The target is a DUF6879 family protein from Nocardia, and the sequence shown may be one domain of it.

Target sequence: MLLRLNDEPDLWESLFAECEHEAFHLETLDAYSVASESEPLRRFLAGEPADNTWFDPWRSLVRHTTGRGVAIRRVRVLTEPVSDYHRWILTLNLESIEAGEDIRYLPRHNAGEPPLTEDFWLLDGSRVAFHARDTATRGRGVVITEDPGLVGYCVEQRNRVWKLATPFSEYVEHIA

The starting design is a minibinder of 79 residues: MSLKLEVGEFKNIEVAVDEDGFLMALVSKQIGLPPVAIISIDLKTGEEEVRFMPGKEKELKEKAEELVKKIVEEVKKRL

The target's site spans its N-terminal segment, strands carrying Phe130, Val143 and Thr145, and a helix bearing Leu150 and Tyr153. Nearby loops hold Pro114, Pro115 and the charged Glu118, Arg133, Arg140 and Asp147. Every structure and change in binding described here is computed, and none is measured. All replacements are in the binder.

## Variant 1

Q: What do E14L, M24Q, L33S and K56V do to the starting design?

A: Predicted binding is improved, and this variant becomes the running best. On the binder's second strand, Glu14 lies near the like-charged target Asp147, whereas Leu14 rests against that residue and target Leu3. Gln24, on the third strand, keeps methionine's contacts with target Ala132 and Val143 and adds Leu5. Loop positions 33 and 56 make little or no contact. Relief of charge repulsion is a plausible reason, though no replacement is tested alone.

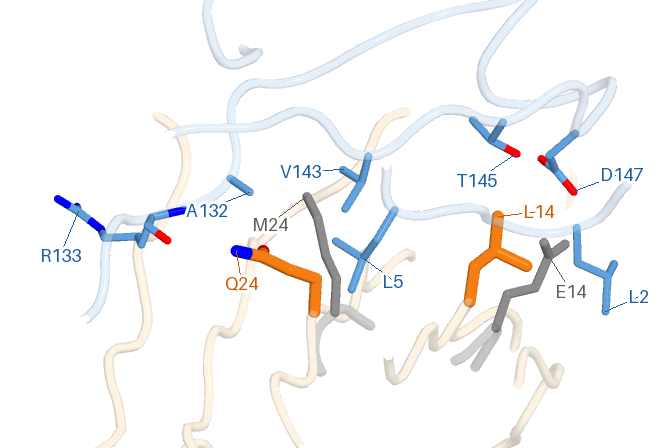
M24Q and E14L near target Leu5, Val143 and Asp147, with old side chains gray, new ones orange and target residues blue. In every panel, a dashed line is a polar contact in that particular model; the text follows the consensus of the predictions, so the two can differ.

## Variant 2

Q: How does the running best respond to L3M, V36L and M53F?

A: Computed binding goes up sharply, so all three are carried forward. Binder positions 3 and 36 have no lasting target contact before or after. In a binder loop, Phe53 keeps methionine's contact with target Glu118 and adds Tyr153, a natural partner for an aromatic ring. The binder also shifts, and its Asp18 and Asp20 form salt bridges with target Arg140. The ring may contribute, but its effect cannot be separated from the rest.

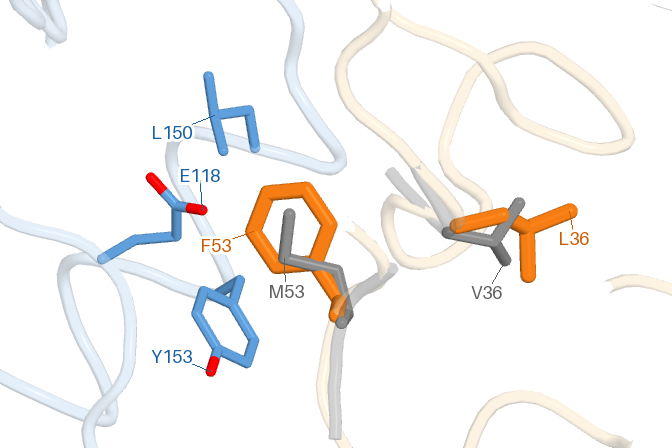
M53F and V36L with target Glu118, Leu150 and Tyr153, the old binder laid onto the new pose.

## Variant 3

Q: What follows from F22Q, I31V, I38Y and P54H?

A: This variant is predicted to bind far worse and is set aside. Binder Phe22 lies against target Arg133, Asp134 and Arg140, contacts that glutamine loses. Val31 gives up target Pro148, and Tyr38 trades Glu118 and Phe130 for Val143. His54 leaves the target's Pro114 and Pro115 and hydrogen bonds to Arg133. The binder moves and its Arg140 salt bridges break, probably costing more than the new bond returns.

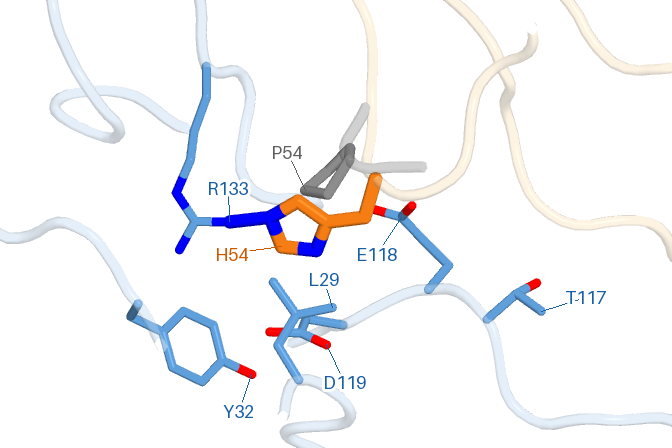
P54H with target Leu29, Glu118 and Arg133, the old binder laid onto the new pose.

## Variant 4

Q: What does L26V do on its own?

A: Predicted binding is essentially unchanged, and the running best keeps Leu26. Both side chains reach from the binder's third strand to target Leu150, and valine also meets Phe130. A slightly smaller aliphatic group seems to suit this nonpolar patch about equally.

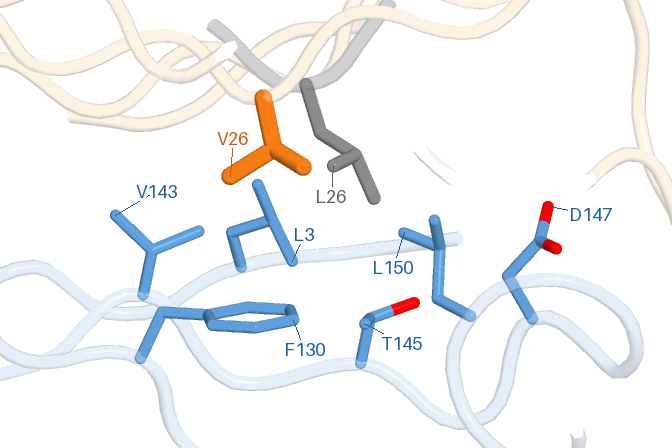
L26V among target Leu3, Phe130, Thr145 and Leu150.

## Variant 5

Q: How do A16E, P35M and E47M fare?

A: Predicted affinity is much lower, and none is kept. Binder Ala16 touches target Leu3, while glutamate extends to Arg4 and Leu5 as well, placing a charge between leucines without forming a salt bridge. Met35 retains target Leu150 but loses proline's contact with Tyr153, and binder Phe53 loses that tyrosine too. Position 47 only grazes the target. Both the misplaced charge and the loosened helix contact are possible causes.

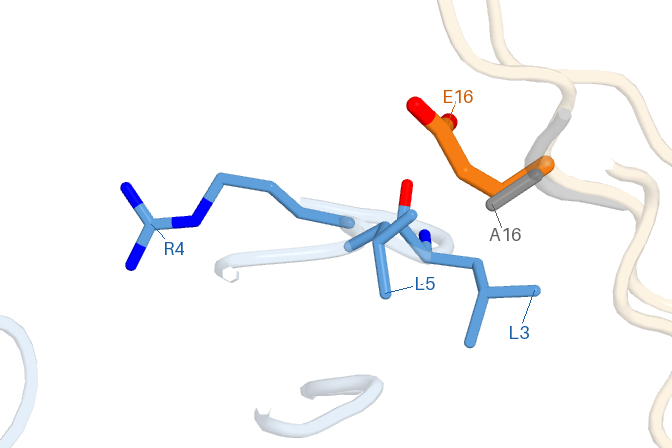
A16E beside target Leu3, Arg4 and Leu5.

## Variant 6

Q: What happens with S2Q, L26Q, R51Q and F53Y?

A: Computed binding goes down steeply, leaving the running best in place. In that design, Ser2 hydrogen bonds to the backbone of target Leu3, Leu26 touches Leu150, Arg51 pairs with Glu118, and Phe53 meets Glu118 and Tyr153. The variant cannot be placed reliably on the target, so its contacts are unknown. Glutamine cannot preserve the salt bridge, but any of the replacements could be responsible.

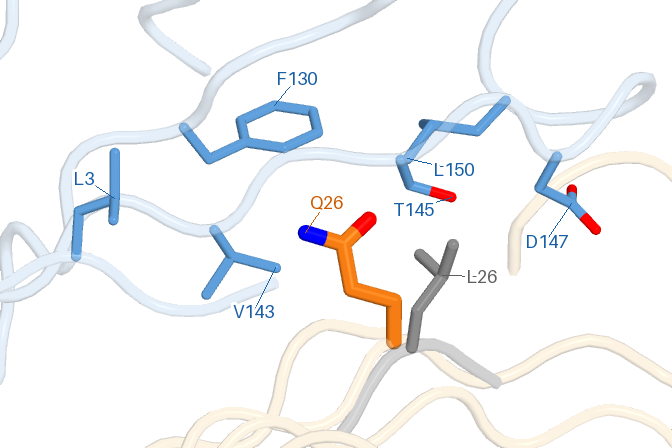
L26Q with target Phe130, Val143, Thr145 and Leu150.

## Variant 7

Q: What is the effect of L14I, A25H, E49D and P54E?

A: The set is predicted to diminish binding greatly and is dropped. Ile14 only brushes target Asp147 and its neighbors, where leucine sits firmly. Binder positions 25 and 49 remain largely out of contact. Glu54 keeps the target's Pro114 and Pro115 and adds a hydrogen bond to Tyr153, while binder Val17 gains backbone bonds to the target's N-terminal segment. However, binder Asp20 loses target Arg140 and binder Ile38 loses Phe130. With gains alongside losses, the contacts do not readily explain so large a fall.

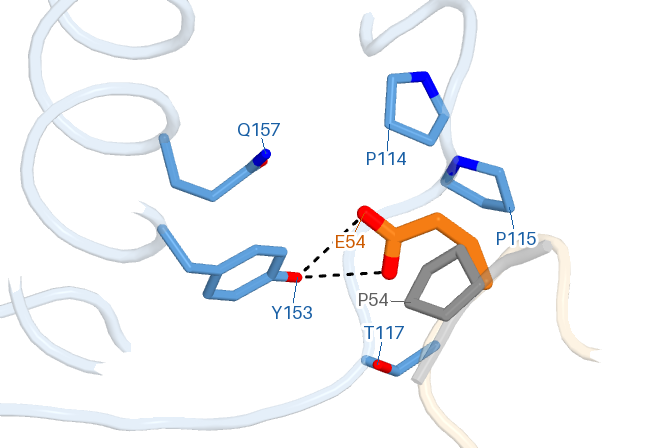
P54E near target Pro114, Pro115 and Tyr153.

## Variant 8

Q: Where do A16I, L26A, E49R and F53L lead?

A: Predicted binding is strongly reduced, so the running best stands. Ile16 extends alanine's contact with target Leu3 to Leu5 and Val143, and Arg49, at a previously unengaged position, forms a salt bridge with target Glu118. Ala26 still touches target Leu150, while Leu53 keeps Tyr153 and swaps Glu118 for Leu116. The binder shifts, drawing its Gln24 and Ile31 off their partners. Smaller side chains at 26 and 53 may support the original fit less well.

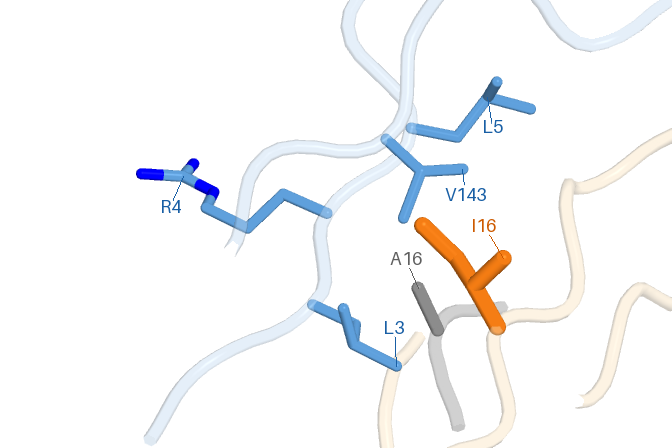
A16I alongside target Leu3, Leu5 and Val143.

## Variant 9

Q: What comes of S2K, E47R and R51H?

A: The variant is predicted to bind worse and is not retained. Lys2 touches target Met1 in place of serine's hydrogen bond to the Leu3 backbone, and Arg47 makes no lasting contact. On the binder's fifth strand, mostly neutral His51 gives up arginine's salt bridge with target Glu118 and lies against Ala132 and Arg133. As the binder moves, its Lys4 pairs with target Asp147, but its Asp20 leaves Arg140. The lost polar pairings may outweigh the new one.

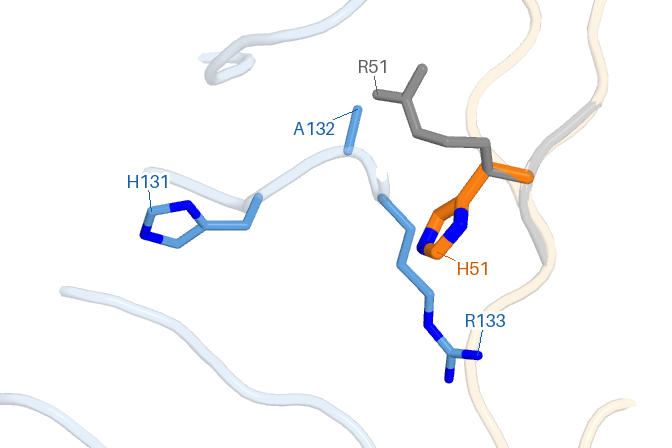
R51H with target His131, Ala132 and Arg133, the old binder laid onto the new pose.

## Variant 10

Q: What does L26H do on its own?

A: It is predicted to boost binding, and it joins the running best. Where leucine touches only target Leu150, histidine also reaches Leu3, Phe130 and Thr145. Its flat, partly polar ring plausibly fills this hollow more fully than leucine or valine, and suits a lining that includes both an aromatic ring and a threonine. With a single replacement, the predicted gain can be assigned to His26.

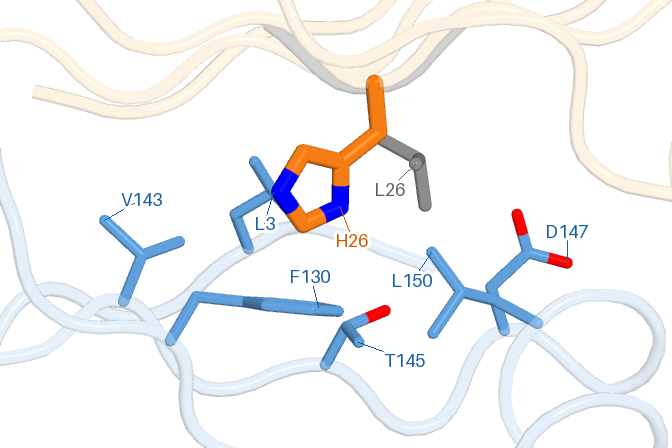
L26H surrounded by target Leu3, Phe130, Thr145 and Leu150.

## Variant 11

Q: How do S2Q, M3Y, L14F and F22H affect the design?

A: Predicted affinity is far lower, and the variant is discarded. Gln2 hydrogen bonds to the backbone of target Met1 and Leu2 instead of Leu3, and Tyr3 stays clear of the target. Phe14 leaves target Leu3 and Asp147 for Met1. His22 exchanges phenylalanine's contacts with target Ala132 and Arg133 for a hydrogen bond to Arg140. Binder His26 also loses target Leu3, suggesting that the target's N-terminus is less well seated.

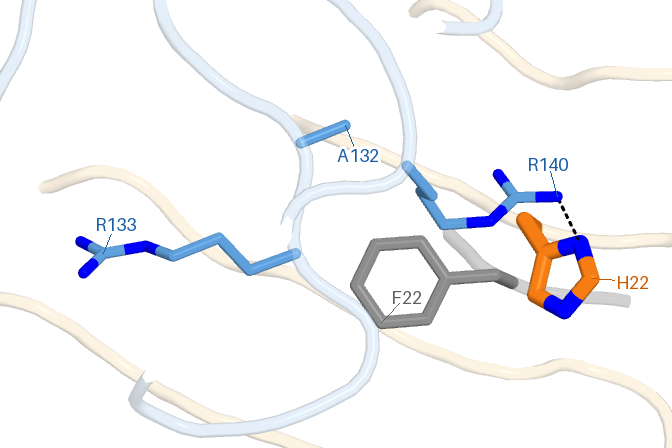
F22H near target Ala132, Arg133 and Arg140.

## Variant 12

Q: What results from M3Q, F22Y and E47Q?

A: Computed binding goes down, and the running best is unaltered. Gln3 gains a backbone hydrogen bond with target Met1, while Gln47 scarcely reaches the target. Tyr22 hydrogen bonds to the backbone of target Arg133 and lies against Asp134 and Arg140, leaving Ala132. Binder Ser2 and His26 both lose target Leu3, which may cost more than the added bonds provide.

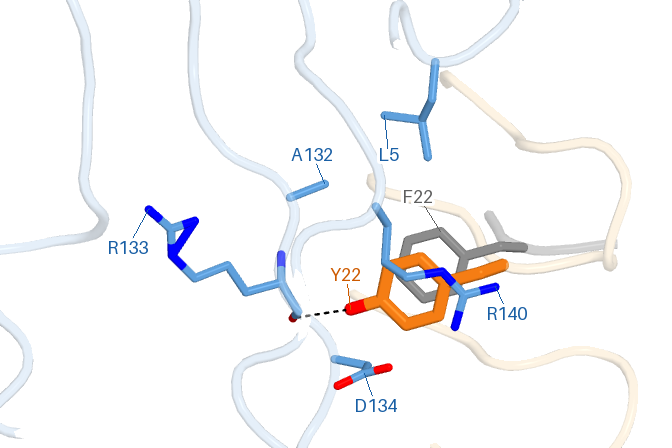
F22Y with target Ala132, Arg133, Asp134 and Arg140.

## Variant 13

Q: How does the design fare with L14I, D18L and G32T?

A: It is predicted to bind much worse, so these are left behind. Ile14 moves from target Leu3 and Asp147 to Met1. Leu18 presses on target Leu5 and Arg140, which aspartate only skims, and loop position 32 stays peripheral. Binder Ser2 and His26 again lose target Leu3, and binder Gln24 loses its hydrogen bond to the target's His131 backbone. Isoleucine, branched close to the backbone, may fit position 14 poorly, though it is never tried alone.

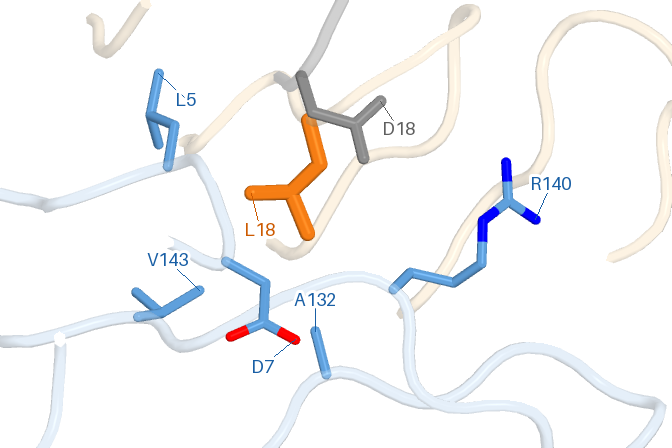
D18L near target Leu5, Asp7 and Arg140.

## Variant 14

Q: What do M3V, P35G and I38L bring?

A: Predicted binding is greatly reduced, and none is carried forward. In the running best, Met3 hardly meets the target, Pro35 rests on target Leu150 and Tyr153, and Ile38 on Phe130. No dependable arrangement emerges for the variant. Glycine removes proline's nonpolar ring and frees the loop, a plausible but unproven cause.

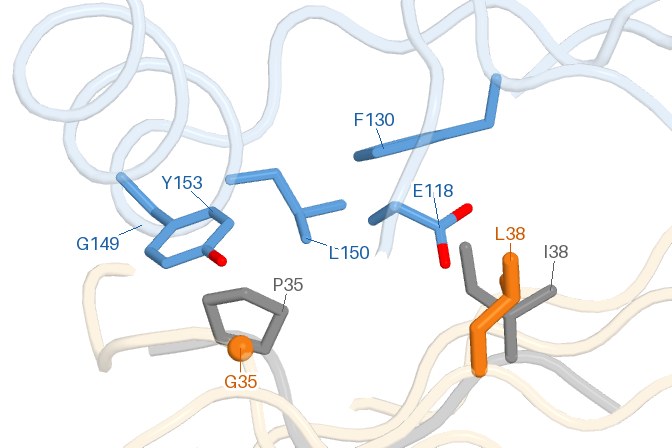
P35G and I38L with target Phe130, Leu150 and Tyr153.

## Variant 15

Q: What does Q24V do on its own?

A: Predicted affinity stays about level, and Gln24 remains. Valine keeps the contact with target Val143 but cannot make glutamine's hydrogen bond to the His131 backbone. That bond appears dispensable, or is offset by changes such as a new salt bridge between binder Asp42 and target Arg140.

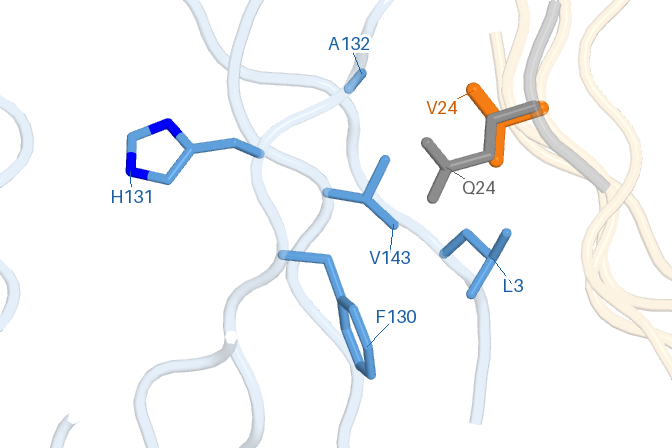
Q24V beside target His131, Ala132 and Val143.

## The overall best

The best design is variant 10, which carries L3M, E14L, M24Q, L26H, L33S, V36L, M53F and K56V. It is predicted to bind far better than the start, with a confidently modelled interface.

Final sequence: MSMKLEVGEFKNILVAVDEDGFLQAHVSKQIGSPPLAIISIDLKTGEEEVRFFPGVEKELKEKAEELVKKIVEEVKKRL

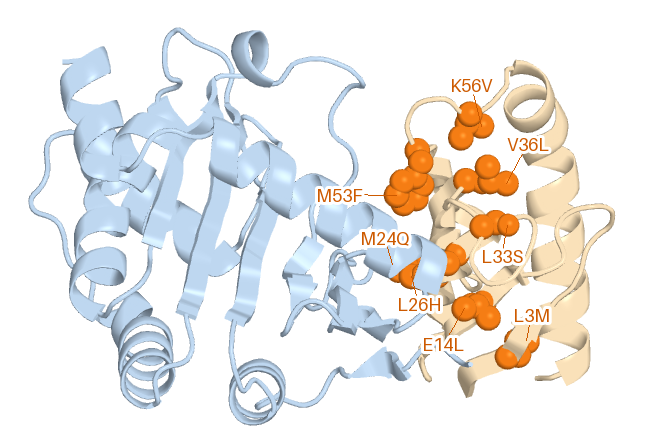
The final complex, with the target pale blue, the binder pale orange and side chains that differ from the start as orange spheres.

## What the target wants

The predictions favor a largely nonpolar center with polar pairings around it. The clearest preference is histidine at binder position 26, among target Leu3, Phe130, Thr145 and Leu150. Position 24 accepts glutamine or valine against target Val143.

Other preferences rest on grouped replacements and are less certain. Binder Leu14 and a small Ala16 cover target Leu3, while Ser2 bonds to its backbone. Binder Pro35 and aromatic Phe53 meet target Leu150 and Tyr153, Ile38 covers Phe130, Phe22 lies on Ala132 and Arg133, and Pro54 meets the target's prolines. At the rim, binder Asp20 complements target Arg140, Arg51 complements Glu118, and Asn12 hydrogen bonds to Asp147.

The predictions argue against acidic side chains at binder positions 14 and 16, and against giving up the rings at 22, 35 and 53 or the charge at 51. They also disfavor variants that gain a hydrogen bond or salt bridge while loosening existing contacts, especially those around target Leu3.